Mutating a minibinder against a GNAT family N-acetyltransferase

The target is a GNAT family N-acetyltransferase from Carnobacteriaceae.

Target sequence: MEIRLSLVEDYPGMVAIENSIWNDLNTSSVTTYNSVAEFQLRYPTGSHLVAVENGEVLGLLGFHPPTGLAAHQRTWLLDIGILPSAQGRGVGNLLVSKLKELAKERGIHKLSLRVLGTNEGAIRFYKRHGFVEEGVLKDEFWIKDRYVEDVFMGYLLNK

Starting binder sequence: MPSSVKTKEELEKELKEYRKAYARAQREFKEYKEKGKLTMPSKKFFKELFDLIEEKIRETEEEL

Predicted complex (target, then binder):
């Protein structure tokens, strides 16, 4: 299994994952892509780390500065998606570990993410990787007839 | 500003971003071609991307 920056050949597998993993418990907005071109327009090559095995994309991890502000360029906002058939194989662990290495190499100070309070598995996963809860926006989303919290988590790299 | 009506400034910004995306796609395609990395699937992906961006540019220009 190889962890590397995304290339053109990865787009079909990346889109397949993006169209298959999101639901009311793990995202505030279920987005599906009608074509590879739609995804490619939004996310250039190198915008993600990908986990690849035998030519198959098993997972992806997107990262970018949260805004275009110069003051924000030492923080990466991240998200992760794992092919359902590849779950439970440590793909997420490898992706996050590689992201931490890359972030250190590029002088990034902080990794941050937003996760729904209903996505308990992701919260536990990120805590195991040293992320800490930094804040909660209570009742931020209305999803499937209930209010859902928006949880902010962060990880500091530079010492 | 109402979410259904874009200002001239917003349209000009969108157009600029689409043109940047087009230039980036052109550089990437040229790199793949020069390195002998183009396959039938990747040629198709680039074609579809160019067509999509060209459509977005036309639509944005028409609203200006």

All structures here are computed, as is every judgment that a mutation helps, harms or preserves binding; nothing is measured.

The first variant carries K20->A, and its predicted affinity for the target is essentially unchanged. Position 20 lies in the binder's first helix, where neither lysine nor alanine keeps up any contact with the target. The long, charged side chain appears dispensable, but removing it gains nothing, so the starting design remains the incumbent, the design on which the next variant is built.

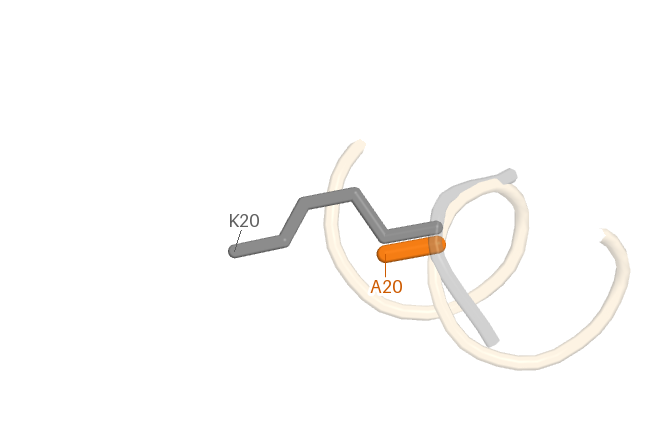
K20->A, with the old side chain in gray and the new one in orange; target residues, blue in these close-ups, are too distant to appear here. These views use one predicted model apiece and draw its polar contacts as dashes; the text goes by what most predictions agree on, which may be fewer bonds.

The variant combining F45->A, L49->K and E63->A is predicted to be less able to bind. All three sites are in the binder's second helix. In the incumbent, F45 rests against target V8, P12 and V36, L49 lies against target Q40 and L41, and E63 has no lasting contact. The mutated binder cannot be placed reliably on the target. Stripping one hydrophobic side chain and putting a charge in place of another could each do that, but their effects cannot be separated here.

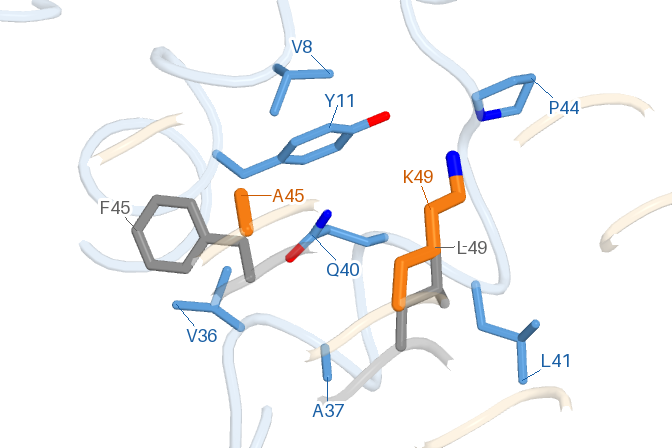
F45->A and L49->K, with target V8, Y11, V36, A37, Q40, L41 and P44.

With L49->I alone, modelled binding is worse. Leucine's contact with target Q40 and L41 gives way to a complex whose arrangement is uncertain. Isoleucine has the same size and much the same hydrophobicity, but it branches next to the backbone, which changes its reach and suits a helix less well. Shape seems to matter at this position, and the leucine stays.

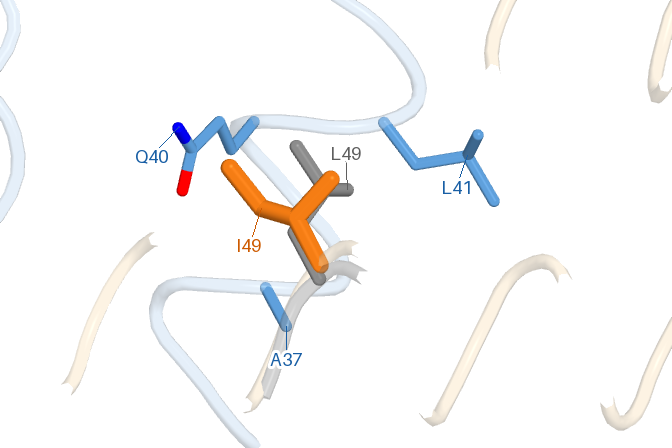
L49->I, with the variant superposed on the earlier design's pose, beside target A37, Q40 and L41.

The computed effect of E28->R is unfavorable for binding. E28, in the binder's first helix, both hydrogen-bonds to target T45 and leans against it, whereas the arginine variant finds no well-defined position on the target. A carboxylate can accept a hydrogen bond from a threonine hydroxyl. Arginine is longer, oppositely charged and a donor, so it probably cannot reproduce that geometry.

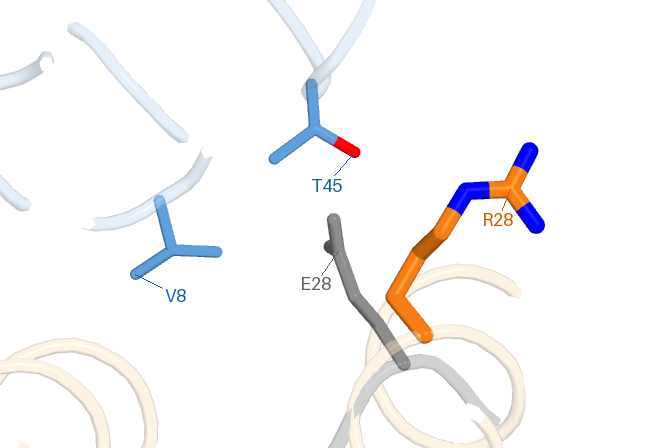
E28->R, with target V8 and T45.

Together, A21->M, Y32->W and L49->Y are expected to reduce affinity. In the incumbent's first helix, A21 only grazes target L41, while Y32 sits against target V8 and hydrogen-bonds to its backbone and to target E9. On the second helix, L49 covers target Q40 and L41. Every replacement is bulkier than the original, so crowding is plausible, but there is no dependable model of the new complex to show where.

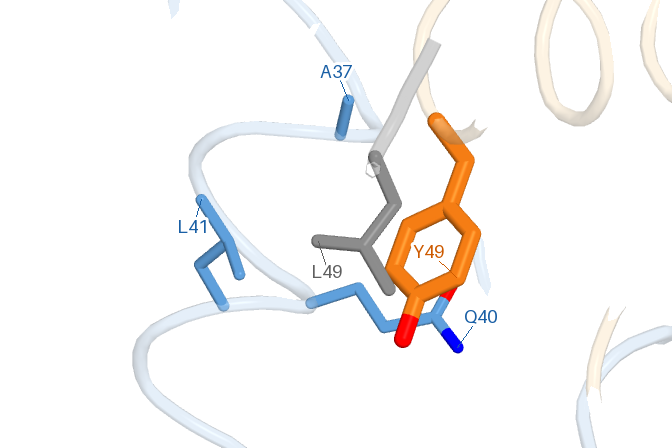
L49->Y, with target A37, Q40 and L41.

After Y32->W on its own, predicted affinity is reduced. Again the binding mode becomes uncertain. Tryptophan keeps an aromatic ring system but is wider and lacks the hydroxyl, so it may be a poor match for the site that tyrosine occupies by target V8 and E9. This mutation is enough to cause a loss by itself, although that does not clear its companions in the preceding variant.

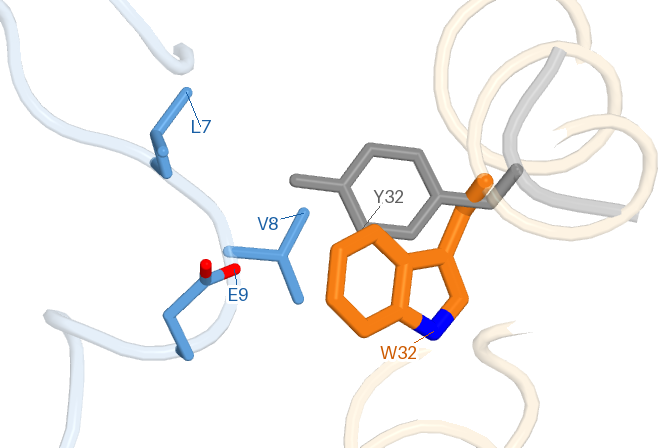
Y32->W, with target L7, V8 and E9.

The F45->L variant is predicted to be far better able to bind. Leucine, on the binder's second helix, meets the same target residues as phenylalanine did: V8, P12 and V36. Meanwhile binder Y32 gives up its hydrogen bond to the backbone of target V8 and settles against target E9. A reasonable reading is that this nonpolar patch accommodates a smaller aliphatic side chain more comfortably than a rigid ring, letting the binder seat a little differently. The contacts change only modestly for so large a gain. This variant becomes the incumbent.

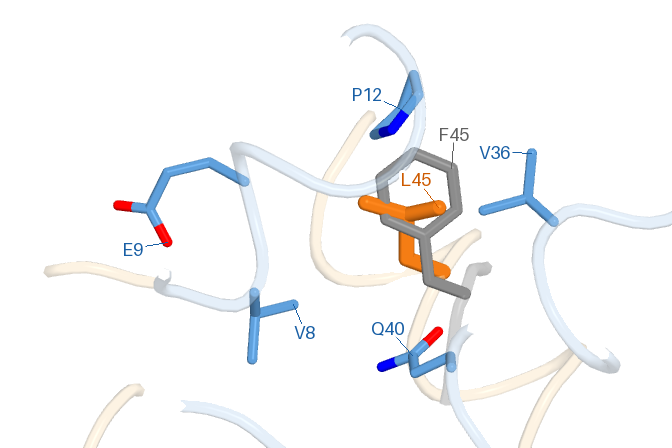
F45->L, with target V8, E9, P12, V36 and Q40.

With E17->H, L49->F and I53->V added, modelled binding is better. On the binder's second helix, F49 keeps leucine's contacts with target Q40 and L41 and extends to A37, while the shorter V53 only brushes target L41, against which isoleucine had rested. On the first helix, H17 just reaches target L41, where glutamate made no regular contact. Binder Y32 also loses its packing against target V8, and binder L52 loses its own against target L41. The broader cover that the phenyl ring gives this target helix is an attractive explanation, though no single mutation can take the credit. All three are carried forward in the new incumbent.

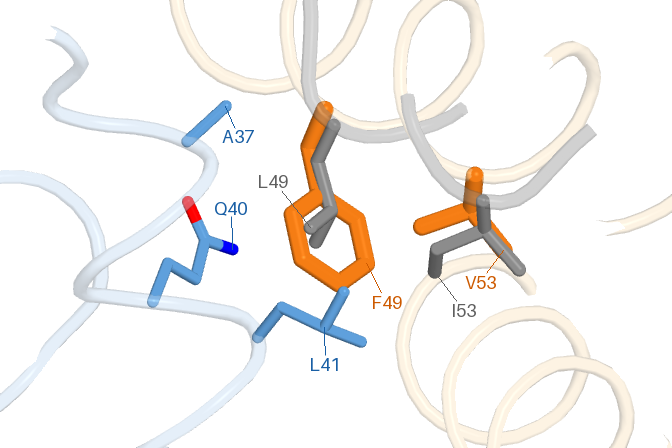
L49->F and I53->V, with target A37, Q40 and L41.

The combination of E55->M, E59->N and E63->A is computed to be strongly unfavorable for binding. These positions, toward the end of the binder's second helix, have no persistent contact with the target before or after mutation. The only contact change is that binder Y32 regains its hydrogen bond to the backbone of target V8, so the contacts do not explain the loss. Removing three glutamates may disturb the helix or the binder's charge balance, but that is conjecture. The incumbent stands.

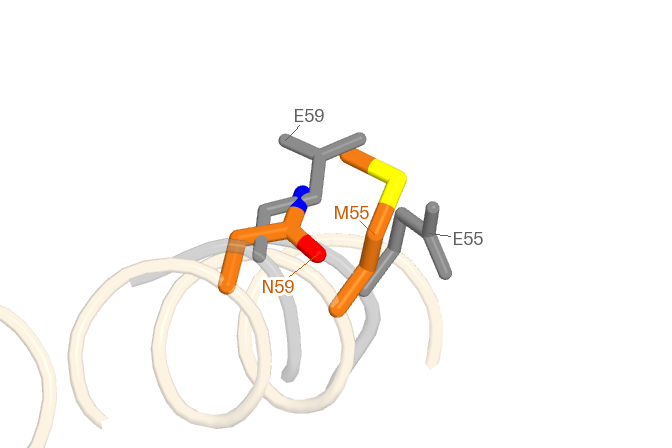
E55->M and E59->N, with no target residue near enough to draw.

The M1->S mutation is about neutral for predicted affinity. The residue sits in the loop at the binder's amino terminus, and neither methionine nor serine engages the target steadily. There is little for the change to act on, and methionine is kept.

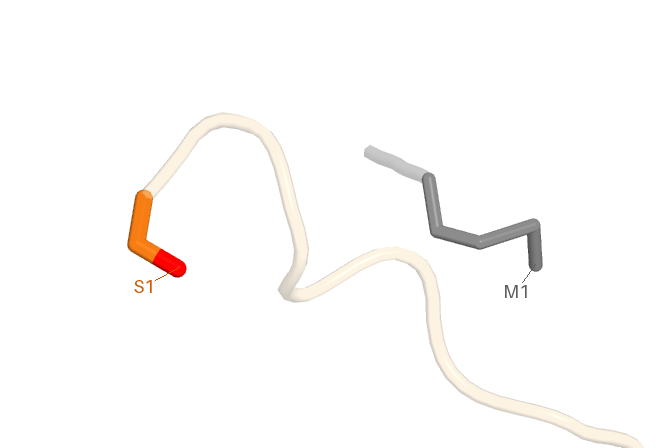
M1->S, with the old binder superposed on the new pose and no target residue close enough to show.

Predicted affinity falls after L45->A. In the incumbent, binder L45 lies against target V8 and P12, and alanine reaches only V8. Elsewhere, binder Y32 comes back against target V8, while binder R24 loses its packing against target P44. A methyl group probably leaves the nonpolar patch underfilled. Taken with the gain on going from phenylalanine to leucine, this suggests an optimum in size, and L45 is retained.

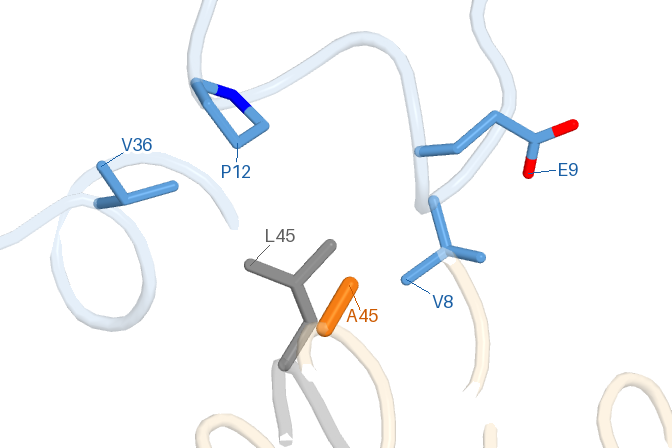
L45->A, with target V8, E9, P12 and V36.

The E10->Q variant is expected to bind about as well as the incumbent. Position 10 is early in the binder's first helix and has no stable target contact with either side chain. Exchanging a carboxylate for an amide of similar shape appears harmless here, and it is not adopted.

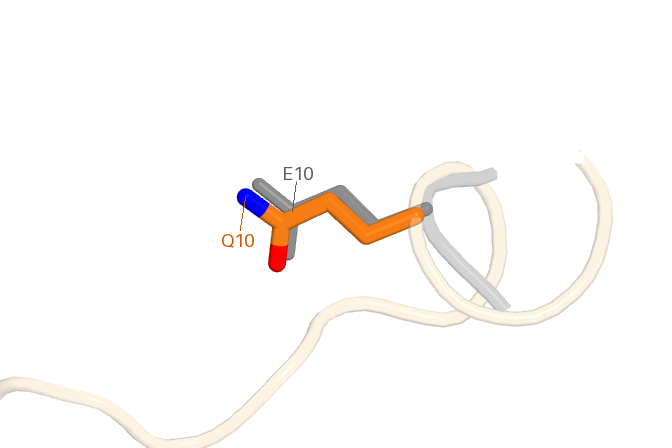
E10->Q, with no target residue within drawing distance.

With K56->L, modelled binding is largely unaffected. K56, in the binder's second helix, lies against target L41, presumably through the aliphatic stretch of its side chain, whereas leucine makes only glancing contact with that residue. A more hydrophobic side chain need not help if it hardly reaches its partner. Lysine stays.

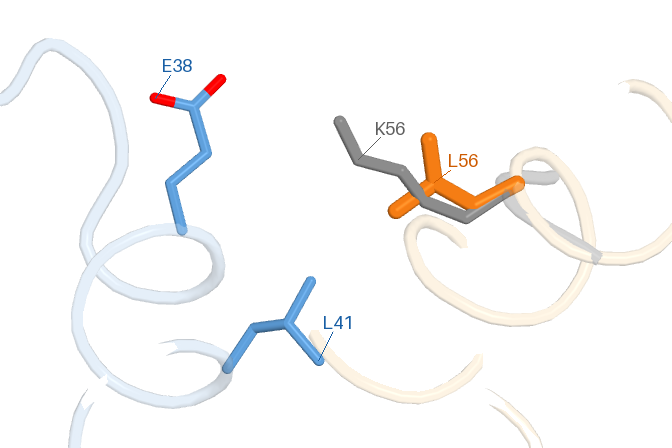
K56->L, with target E38 and L41.

The computed effect of H17->E is roughly neutral for binding. This restores the starting residue in the binder's first helix and removes histidine's faint contact with target L41. The reversion is informative because it implies that the earlier gain from three mutations came mainly from L49->F, I53->V or the pair. The incumbent keeps H17.

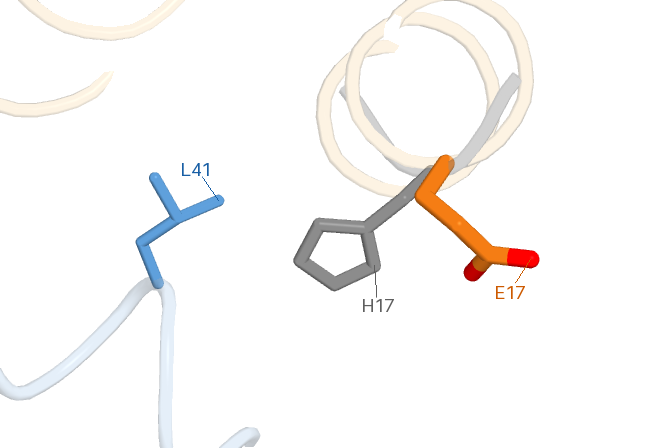
H17->E, with target L41.

Introducing H17->V, Y18->R and R24->S greatly reduces predicted affinity. All lie in the binder's first helix. In the incumbent, H17 skims target L41 and Y18 rests against it, while R24 lies along target P44 and hydrogen-bonds to both the backbone and side chain of target T45. The variant has no trustworthy placement. Arginine at 18 would bring a charge to a hydrophobic contact, and serine at 24 is probably too short to do arginine's job. Those are likelier culprits than the change at position 17, but none is tested alone.

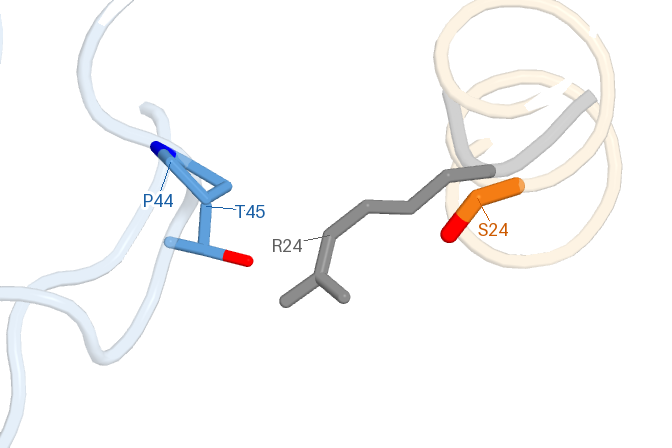
R24->S, with the variant overlaid on the earlier design's pose, beside target P44 and T45.

After A21->I, E28->Q and F49->W, predicted affinity is much lower. On the binder's first helix, I21 makes fuller contact with target L41 than alanine did, and Q28 keeps a hydrogen bond to target T45 but no longer nestles against it. On the second helix, W49 holds target Q40 while losing A37 and L41. Binder Y32 regains contact with target V8, but binder R24 loses its hydrogen bonds to target T45. The larger side chains may shift the binder enough to loosen this polar site, although glutamine could also be responsible. A gain in local packing can evidently accompany a poorer interface overall.

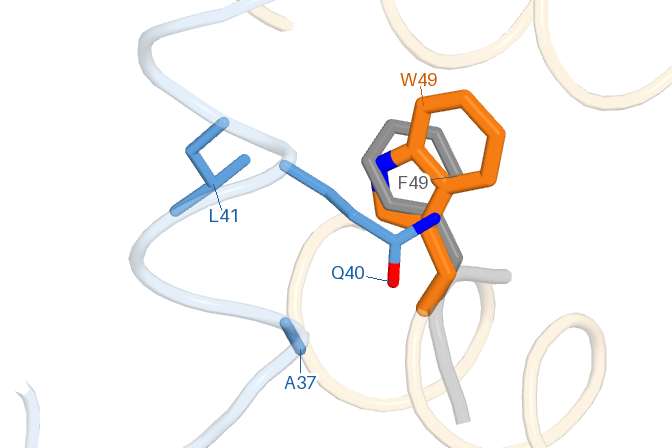
F49->W, with target A37, Q40 and L41.

The Y32->V variant is predicted to be less able to bind. Tyrosine, in the binder's first helix, hydrogen-bonds to target E9 and lies against it, while valine has no sustained contact with the target at all. Valine is short and has no polar group on its side chain. Since tryptophan also fares worse here, the position seems to call for tyrosine's particular combination of reach, ring shape and hydroxyl.

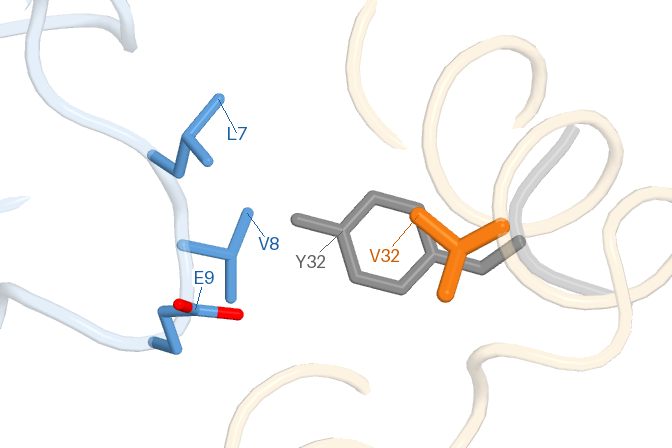
Y32->V, with target L7, V8 and E9.

With H17->L, F46->Y and L52->R, modelled binding is far worse. In the incumbent, H17 is at the fringe of the interface by target L41. On the second helix, F46 meets target V8, and L52 lies against target A37 and E38. How the variant would sit is unresolved. A hydroxyl at 46 or a charge at 52 may spoil these close contacts, though the blame cannot be divided. Arginine might in principle pair with target E38, but nothing here shows such a benefit.

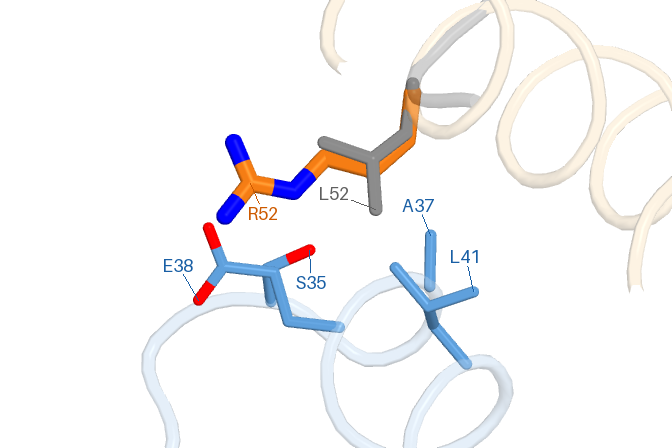
L52->R, with the variant superposed on the earlier design's pose, beside target S35, A37, E38 and L41.

The computed effect of S3->N, Q26->E and L45->G is strongly unfavorable for binding. Binder S3, in the amino-terminal loop, and Q26, in the first helix, have no regular target partners, whereas L45 covers target V8 and P12. No convincing complex emerges for the variant. Glycine removes that side chain entirely and tends to destabilize helices, so it is the natural suspect, in keeping with the alanine result. The other two mutations could still contribute.

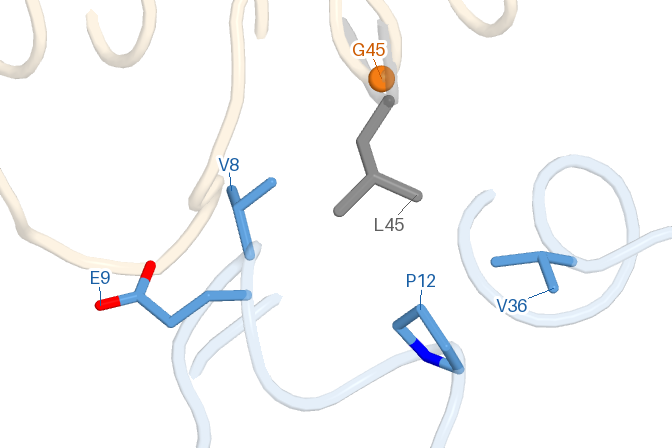
L45->G, with the variant overlaid on the earlier design's pose, beside target V8, E9, P12 and V36.

The best design overall is therefore the incumbent carrying E17->H, F45->L, L49->F and I53->V. It is predicted to bind far better than the starting design, and its interface is modelled with confidence.

Final binder sequence: MPSSVKTKEELEKELKHYRKAYARAQREFKEYKEKGKLTMPSKKLFKEFFDLVEEKIRETEEEL

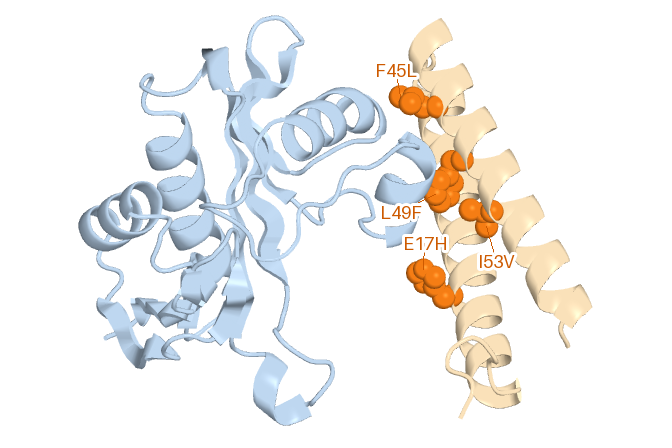
The whole final complex, with the target in pale blue, the binder in pale orange and the side chains that differ from the start as orange spheres.

Against this target, the predictions favor closely fitted hydrophobic side chains on the binder's second helix. The clearest preference is for leucine at binder position 45, against target V8 and P12, where it outperforms both phenylalanine and alanine. Binder F46 adds to the contact with target V8. Phenylalanine at binder position 49 spans target A37, Q40 and L41, although its benefit is not separated from that of binder V53. Binder L52 covers target A37 and E38, and binder Y18 and K56 lie against target L41, with leucine tolerated at 56.

On the first helix, the predictions favor side chains that can both reach the target and hydrogen-bond to it: arginine at 24 for target P44 and T45, glutamate at 28 for target T45, and tyrosine at 32 for target E9. Single mutations support the choices at 28 and 32, while the case for arginine rests on its contacts and on combined mutations.

The predictions argue directly against isoleucine at binder position 49, arginine at 28, tryptophan or valine at 32, and alanine at 45. Less directly, they discourage putting charges into the hydrophobic contacts, tyrosine or tryptophan at 49, and glycine at 45. The single changes at binder positions 1, 10, 17 and 20 make little difference. Lack of contact is no guarantee of tolerance, however: replacing binder E55, E59 and E63 together carries a large predicted cost, so the predictions favor keeping those glutamates.